# Side-chain chemistry against a sea cucumber death domain-containing protein

How does a small protein grip a surface where nonpolar patches lie among amides, hydroxyls and charges? It must cover hydrocarbon while finding partners for the polar groups it takes from water. That is the problem posed by this largely helical site on a death domain-containing protein from Stichopus japonicus. Every structure and binding outcome here comes from computation, not experiment.

Target sequence, possibly a single domain: MYVISGECPKKGEVMANADDKAWKYGCMKTSVAQQLTYDDCQGIASLLDWPPAVAENMKNGLSLLRELEKKSLLSADDVEPLKKYLVQTEHHQAAAEVDKYREPIVEDCVDGQDNKQQQKPDYTKPHMKQEVTDSCLSLVAQKLGGVWKQFAIQKLKLTPAEIDICTYNNRDNLPDVIFDCLYKWKTNKSTLATFGLLAKLLFEFGCAREVWIVLESPE

Starting 69-residue minibinder: SLVEELGLNIRLLILWQQELAQNIRDYNRSKSRSYRRYLKRRIRMTKRRIKRQKIIVRDDYMEVVRAAQ

Backbone model:
Amino acid sequence: MYVISGECPKKGEVMANADDKAWKYGCMKTSVAQQLTYDDCQGIASLLDWPPAVAENMKNGLSLLRELEKKSLLSADDVEPLKKYLVQTEHHQAAAEVDKYREPIVEDCVDGQDNKQQQKPDYTKPHMKQEVTDSCLSLVAQKLGGVWKQFAIQKLKLTPAEIDICTYNNRDNLPDVIFDCLYKWKTNKSTLATFGLLAKLLFEFGCAREVWIVLESPE
Amino acid sequence: SLVEELGLNIRLLILWQQELAQNIRDYNRSKSRSYRRYLKRRIRMTKRRIKRQKIIVRDDYMEVVRAAQ
């Protein structure tokens, strides 16, 4: 029996059958479409100089993807142009869905100890001592959610005045408020504001792994 | 194919219904006035998307039925 670290390859996984790939491609398309508004689809159509008649006939993000397929800009075997267009129009969550399809996630069994307990960040990775990037702060800000203010007070140690300034400057855009809070913290900590420190603070506060995972594997 | 398109549009409907449910849970849990306002706007938008998507799914389904006759 052959076992690679963190993976348990089974016969079915080695033989990638056509139905499995077609299913995963369909899941990727719907997850991408989930992230796109009508206006987002219009923005992508404009990037590609599509005629207004084509753009007007789009019903949702699936219509956009179908048109890309018709123009040979998208297929199950070539998703790179779609990722490029999504990145260029700042749809990074949708672009991440394309990456998940292209780079299959290892589906390890959950440890028998993981009932409701959280996995710790891997602080041994070399980049964990490096200063956290603004792009990773933005990604964390998008996922932190409703607990952000308590986190900012308790773990980032921001004053109410600092939080009020961030809130005032970014009215009606919660991820921007949260980003400004994280950016203020990064500025306060300077070179000590590392990937590892932020991951530790998020983990200790009780945030789900999906909030801090980008700090483990930054792009 | 018509069946394939119907299936994808049904999946998209389900994803938006799940998103709506999550946004409502987050709204009820949050104490942040600004985050609640953001979520309320997203809830309203997602409800409109669901309403429109149900029509798309219905129309796709009827097209499949007609083609099977």

Each variant is compared with the template, the best design so far. Substitutions are always in the binder, and target residues are marked as such.

## L12→N, Y35→E, M45→R

What happens when three hydrophobic residues turn polar?

Prediction: Binding weakens greatly, and no reliable pose emerges. In the template, L12 on helix 1 nestles against target A33, Q34, N60 and L62. On helix 2, Y35 meets target L174 and M45 grazes target T37. Losing nonpolar packing is a plausible cause.

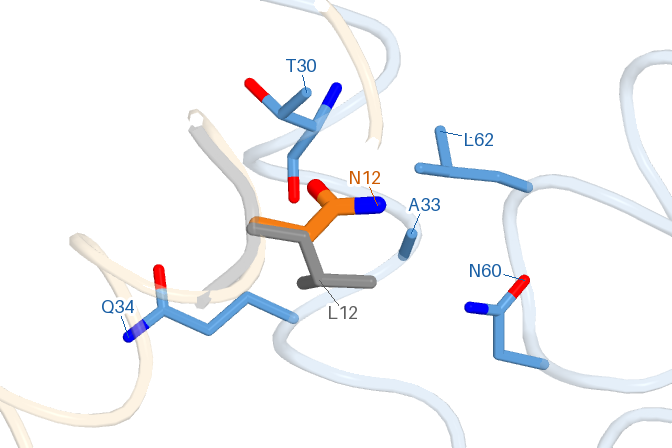
L12→N is overlaid on the template pose near target A33, Q34 and L62, with the old side chain gray, the new orange and target residues blue. Here and below, any dashes link polar atoms that lie close in one sampled model; only those that persist from model to model count as bonds in the text.

## E5→Q, L8→Q, L15→Q

Can glutamine serve at three helix 1 positions?

Prediction: The variant is expected to impair binding severely, leaving its placement uncertain. Template E5 forms a salt bridge with target R66, L8 covers target G26, T30 and L62, and L15 rests on target T30 and Q34. Glutamine offers neither glutamate's charge nor leucine's nonpolar tip.

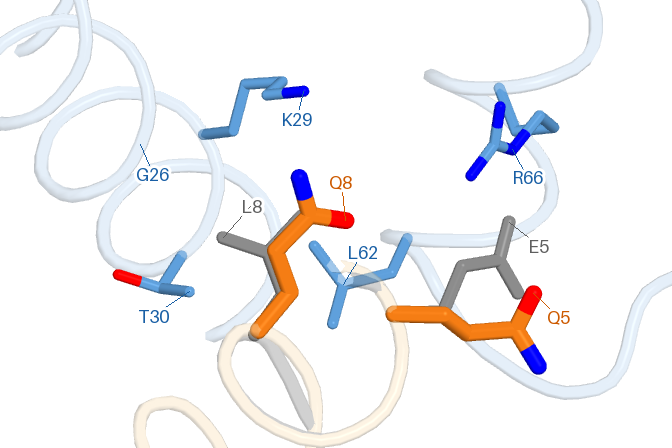
L8→Q and E5→Q are overlaid on the template pose near target T30, L62 and R66.

## L15→S, E19→Q

What do a small hydroxyl and an amide do midway along helix 1?

Prediction: Binding is much weaker, with no dependable pose. Template L15 and E19 both engage target Q34, by packing and hydrogen bonding respectively. Serine offers less surface and glutamine is a weaker acceptor, so either could be responsible.

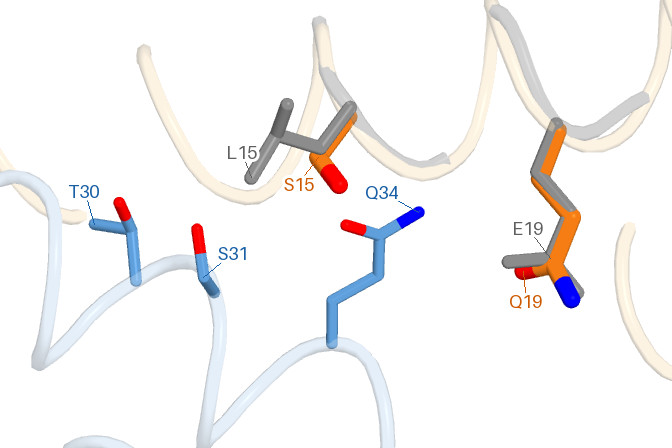
L15→S and E19→Q are overlaid on the template pose beside target T30, S31 and Q34.

## R11→M, S34→E

How does trading a positive charge for a negative one elsewhere play out?

Prediction: Binding strengthens, and this variant becomes the template. The pose shifts, but M11 on helix 1 lies against target W23, C27 and T30, as R11 did. Methionine may suit this patch because it packs without bringing a charge. Position 34 on helix 2 has no persistent contact before or after, though a contribution cannot be excluded.

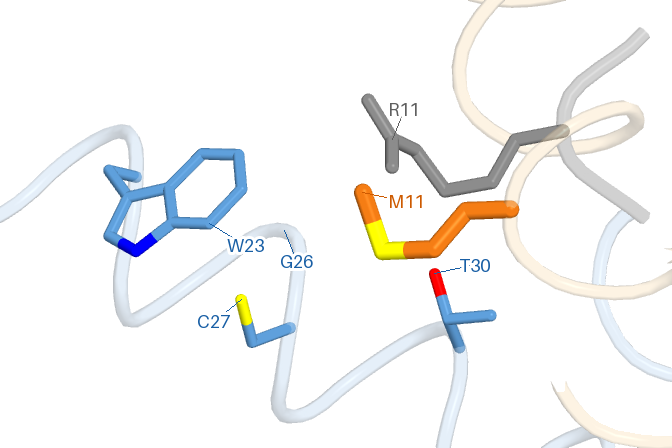
R11→M is shown beside target W23, C27 and T30.

## Y35→A, R49→G

What follows from trimming two helix 2 side chains?

Prediction: The pair is expected to weaken binding. Y35 gives up its packing, now against target D134, and R49 stops brushing target Q34, L36 and T37. In the shifted pose, R52 and I56 gain packing, but R52 loses its hydrogen bond to the target K59 backbone. Glycine may also loosen the helix.

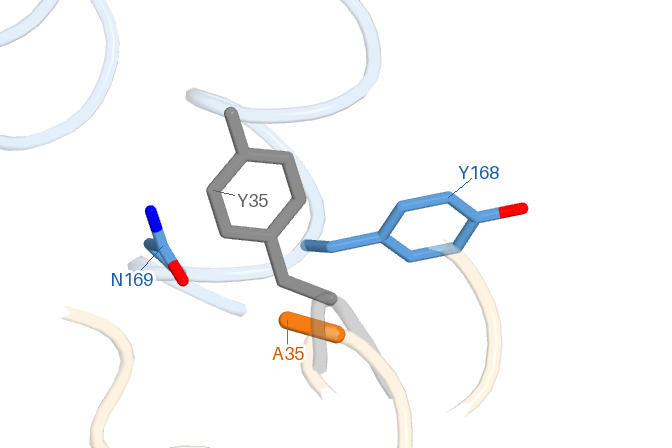
Y35→A is shown near target Y168 and N169, with the old binder overlaid on the new pose.

## E5→I, S32→I, R49→P

Can the binder take two isoleucines and a proline?

Prediction: Binding suffers badly, and the pose becomes unreliable. I5 cannot reproduce the salt bridge to target R66. Loop residue S32 and helix 2 residue R49 make only glancing template contacts, but proline lacks a backbone NH and could distort that helix.

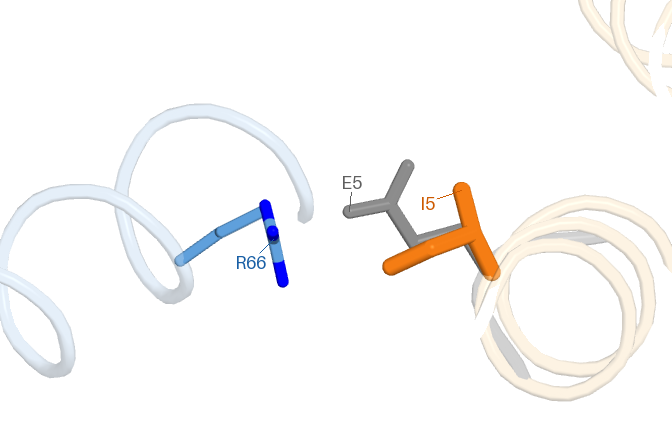
E5→I is overlaid on the template pose beside target R66.

## E5→R, L8→Q

What comes of a charge reversal with an amide one turn away?

Prediction: These substitutions are expected to weaken binding sharply, and no convincing pose remains. Arginine puts a like charge where E5 pairs with target R66, while glutamine brings polarity where L8 covers target G26 and L62. Both are plausible liabilities.

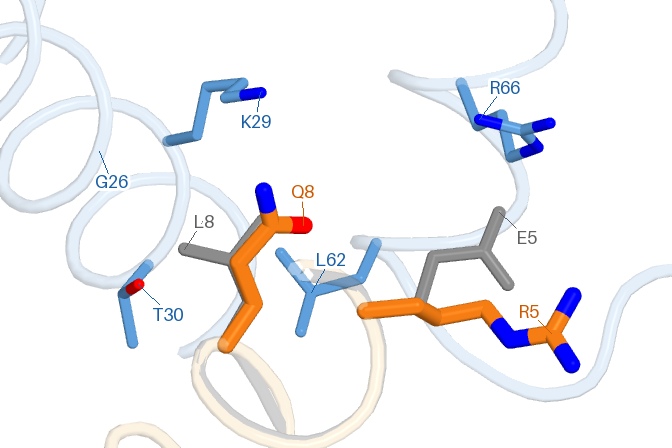
L8→Q and E5→R are overlaid on the template pose near target G26, L62 and R66.

## E5→L, R52→E

How does the binder respond to leucine on helix 1 and glutamate on helix 2?

Prediction: Binding is impaired. L5 still leans on target R66 but forms no salt bridge, and E52 cannot donate arginine's hydrogen bond to the target K59 backbone. The pose shifts, adding I56 packing against target N60, which apparently does not compensate.

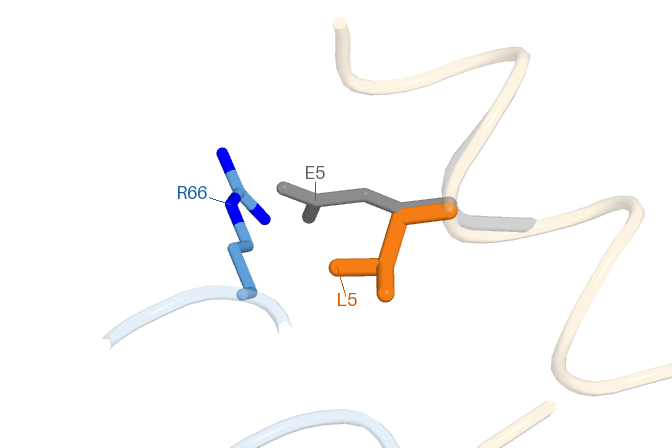
E5→L is shown beside target R66, with the old binder overlaid on the new pose.

## W16→L, D26→N

What if helix 1 sheds a large ring and a charge?

Prediction: Binding improves, making this the new template. W16 lies against target Q34 and hydrogen-bonds to its backbone, whereas L16 only skims it. Position 26 has no lasting contact in either form. As the pose shifts, R49 gains hydrogen bonds to the target A33 and Q34 backbone, I56 meets target N60, and R52 releases the target K59 backbone. The smaller leucine may permit this reseating.

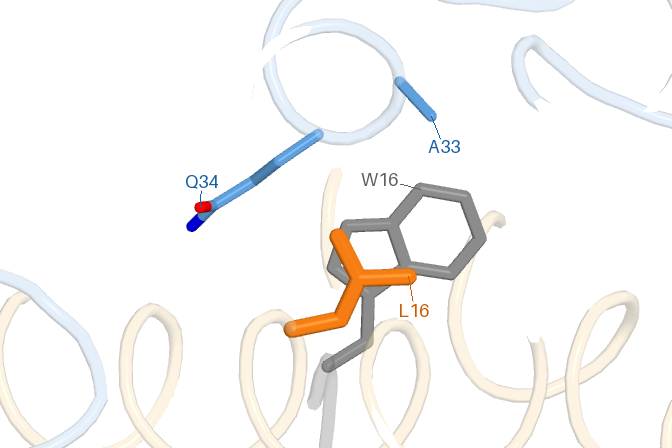
W16→L is shown beside target A33 and Q34.

## E5→M, E19→R

Can methionine and arginine stand in for two helix 1 glutamates?

Prediction: The exchange is expected to impair binding. M5 packs against target R66 without a salt bridge, and R19 touches target Q34 without the former hydrogen bond. The shifted pose also costs L15 its packing on target Q34. Mere contact seems a poor replacement for polar pairing here.

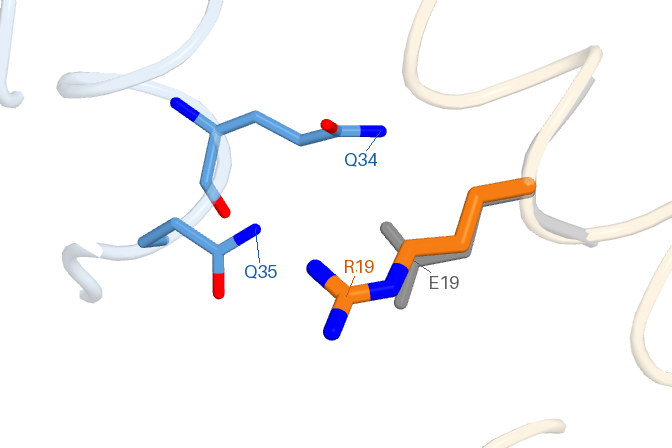
E19→R is shown near target Q34 and Q35, with the old binder overlaid on the new pose.

## N9→M, E19→N

What is the effect of moving an amide along helix 1?

Prediction: Binding drops steeply, without a credible pose. Template N9 hydrogen-bonds to target N60, and E19 to target Q34. Methionine is a poor hydrogen-bond partner, and the shorter asparagine may not reach.

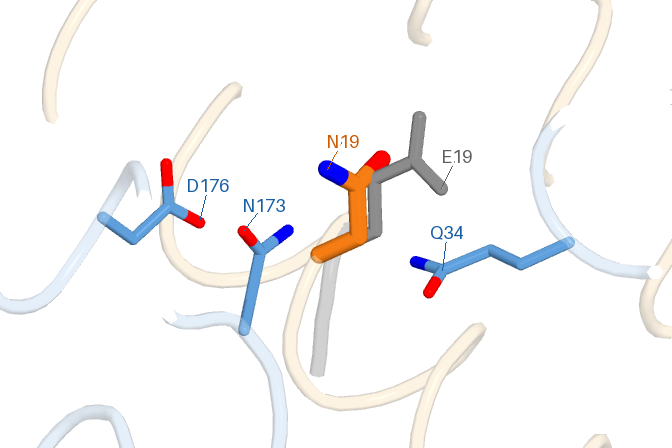
E19→N is overlaid on the template pose near target Q34, N173 and D176.

## L8→H, R25→E

How do histidine and a charge reversal fare on helix 1?

Prediction: Much weaker binding is expected, and the placement is unresolved. R25 has no regular target partner, so suspicion falls on histidine's polar ring, which replaces leucine against target G26 and L62. An indirect effect of E25 remains possible.

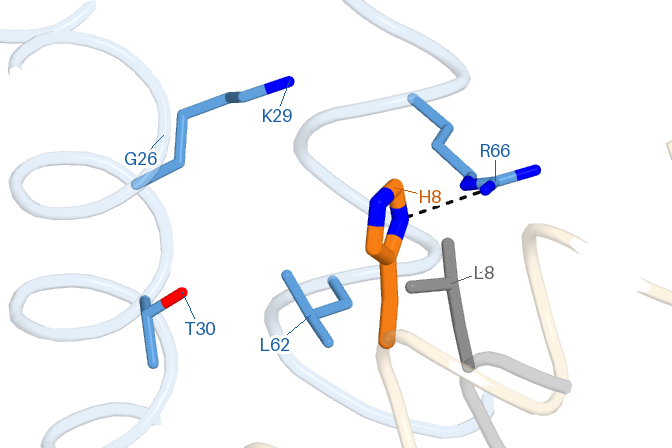
L8→H is shown among target G26, T30, L62 and R66.

## L12→I, L16→H, R29→W

What do an isomer swap and two new rings do to helix 1?

Prediction: Together they impair binding heavily, yielding no trustworthy pose. Template L12 fits against target A33, Q34 and L62, where isoleucine's branching near the backbone might fit poorly. L16 only brushes target Q34 and R29 has no consistent contact, but their replacements could also interfere.

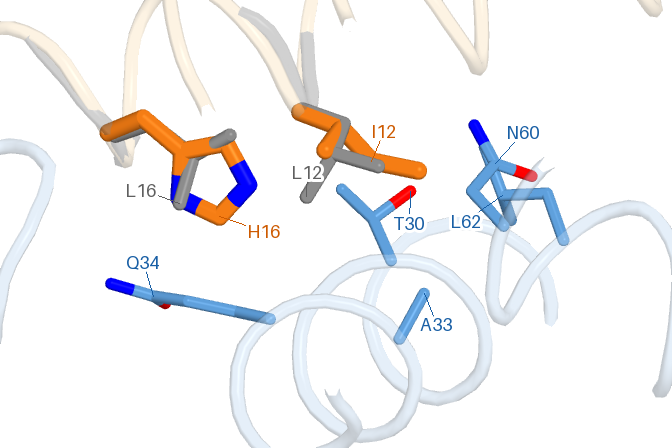
L12→I and L16→H are overlaid on the template pose near target A33, Q34 and L62.

## Q22→N, Q53→P

What happens when each helix exchanges a glutamine?

Prediction: Binding is greatly weakened, and the pose is in doubt. Q22 on helix 1 has no stable template contact, while Q53 hydrogen-bonds to target N60. Proline cannot supply that bond and may kink helix 2.

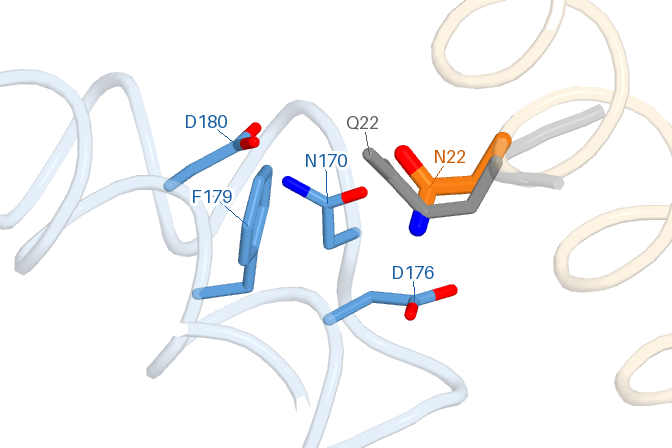
Q22→N is overlaid on the template pose near target N170, D176 and F179.

## L12→Y, Q53→E

Does the site accommodate a larger ring and an extra acid?

Prediction: The pair is expected to impair binding drastically, with no secure pose. Tyrosine may crowd the space L12 fills against target A33, Q34 and L62. Glutamate keeps the shape of Q53 but cannot donate a hydrogen bond, which could upset the pairing with target N60.

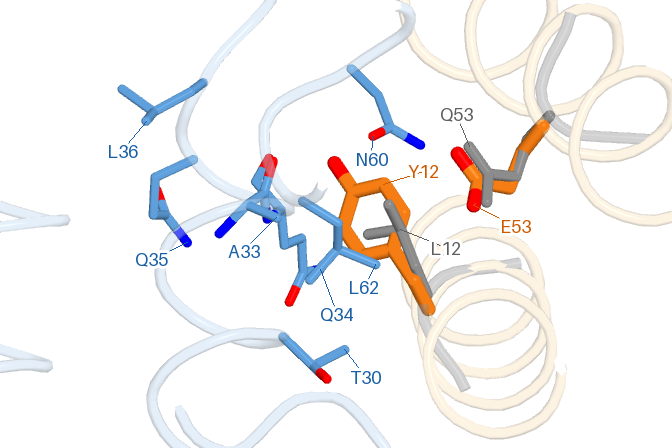
L12→Y and Q53→E are overlaid on the template pose near target A33, Q34, N60 and L62.

## V3→A, E4→Y, N26→F

What do an alanine and two aromatics bring to helix 1?

Prediction: The variant is expected to strengthen binding and takes over as template. Y4 hydrogen-bonds to target K29, which E4 only grazes. F26 packs on target P175 and D176, where N26 has no lasting contact; aromatic faces often suit proline rings. Position 3 stays unengaged. The shifted pose adds an R29 hydrogen bond to target N170 and Y35 packing on target D134 and F179. The broader interface probably explains the gain.

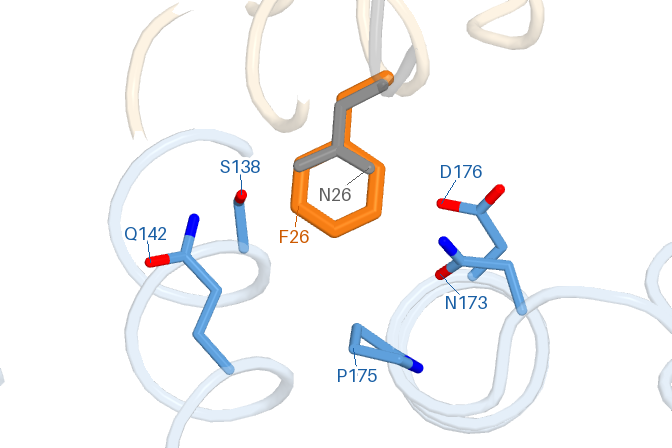
N26→F is shown near target P175 and D176, with the old binder overlaid on the new pose.

## L16→S, F26→L, Y35→H

How do three smaller side chains perform?

Prediction: Binding weakens dramatically, and no reliable pose is found. Template F26 covers target P175 and D176, while Y35 lies against target D134, S135, S138 and F179 and hydrogen-bonds to target S138. Leucine lacks the flat face and histidine the reach. L16 merely skims target Q34, though serine could destabilize helix 1.

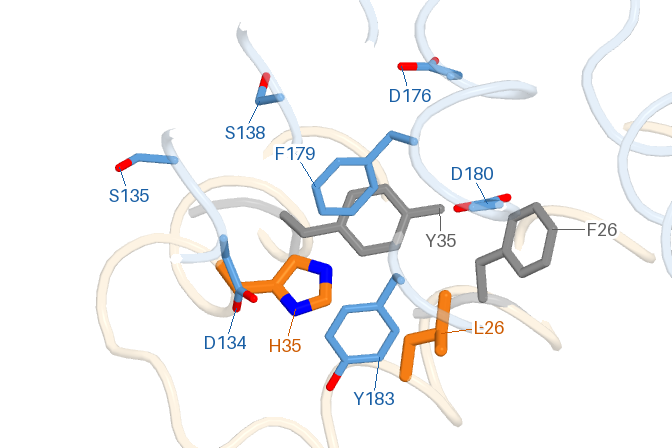
Y35→H and F26→L are shown near target D134, S138, D176 and F179.

## The resulting design

The best design carries V3→A, E4→Y, R11→M, W16→L, D26→F (by way of asparagine) and S34→E. It is predicted to bind far better than the start, with a confidently modelled interface.

Final sequence: SLAYELGLNIMLLILLQQELAQNIRFYNRSKSREYRRYLKRRIRMTKRRIKRQKIIVRDDYMEVVRAAQ

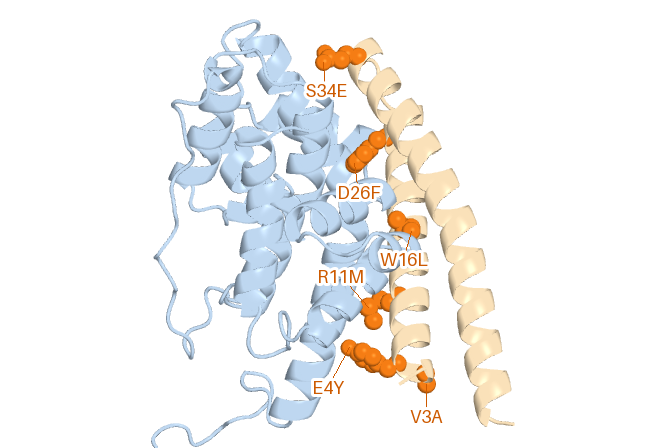
The final complex shows the target in pale blue, the binder in pale orange and side chains that differ from the start as orange spheres.

## What this target wants

Every variant combines substitutions, so individual preferences are inferences. The predictions favor a nonpolar stripe on helix 1, with leucines at 8, 12 and 15 and methionine at 11, covering target G26, T30, A33, Q34 and L62. Aromatics extend it: F26 on target P175, Y35 against target S138 and F179, and Y4 hydrogen-bonded to target K29.

They also favor matched polar partners: N9 and Q53 for target N60, E19 for target Q34, Q22 for target Q142, and R29 for target N170 and D176. Arginines at 49 and 52 donate hydrogen bonds to the target backbone. Glutamate is the safest choice at 5, although its salt bridge is absent from the final model.

The predictions argue against polar residues in the leucine stripe, reshaping L12, shrinking the rings at 26 and 35, replacing E19, and putting proline or glycine in helix 2.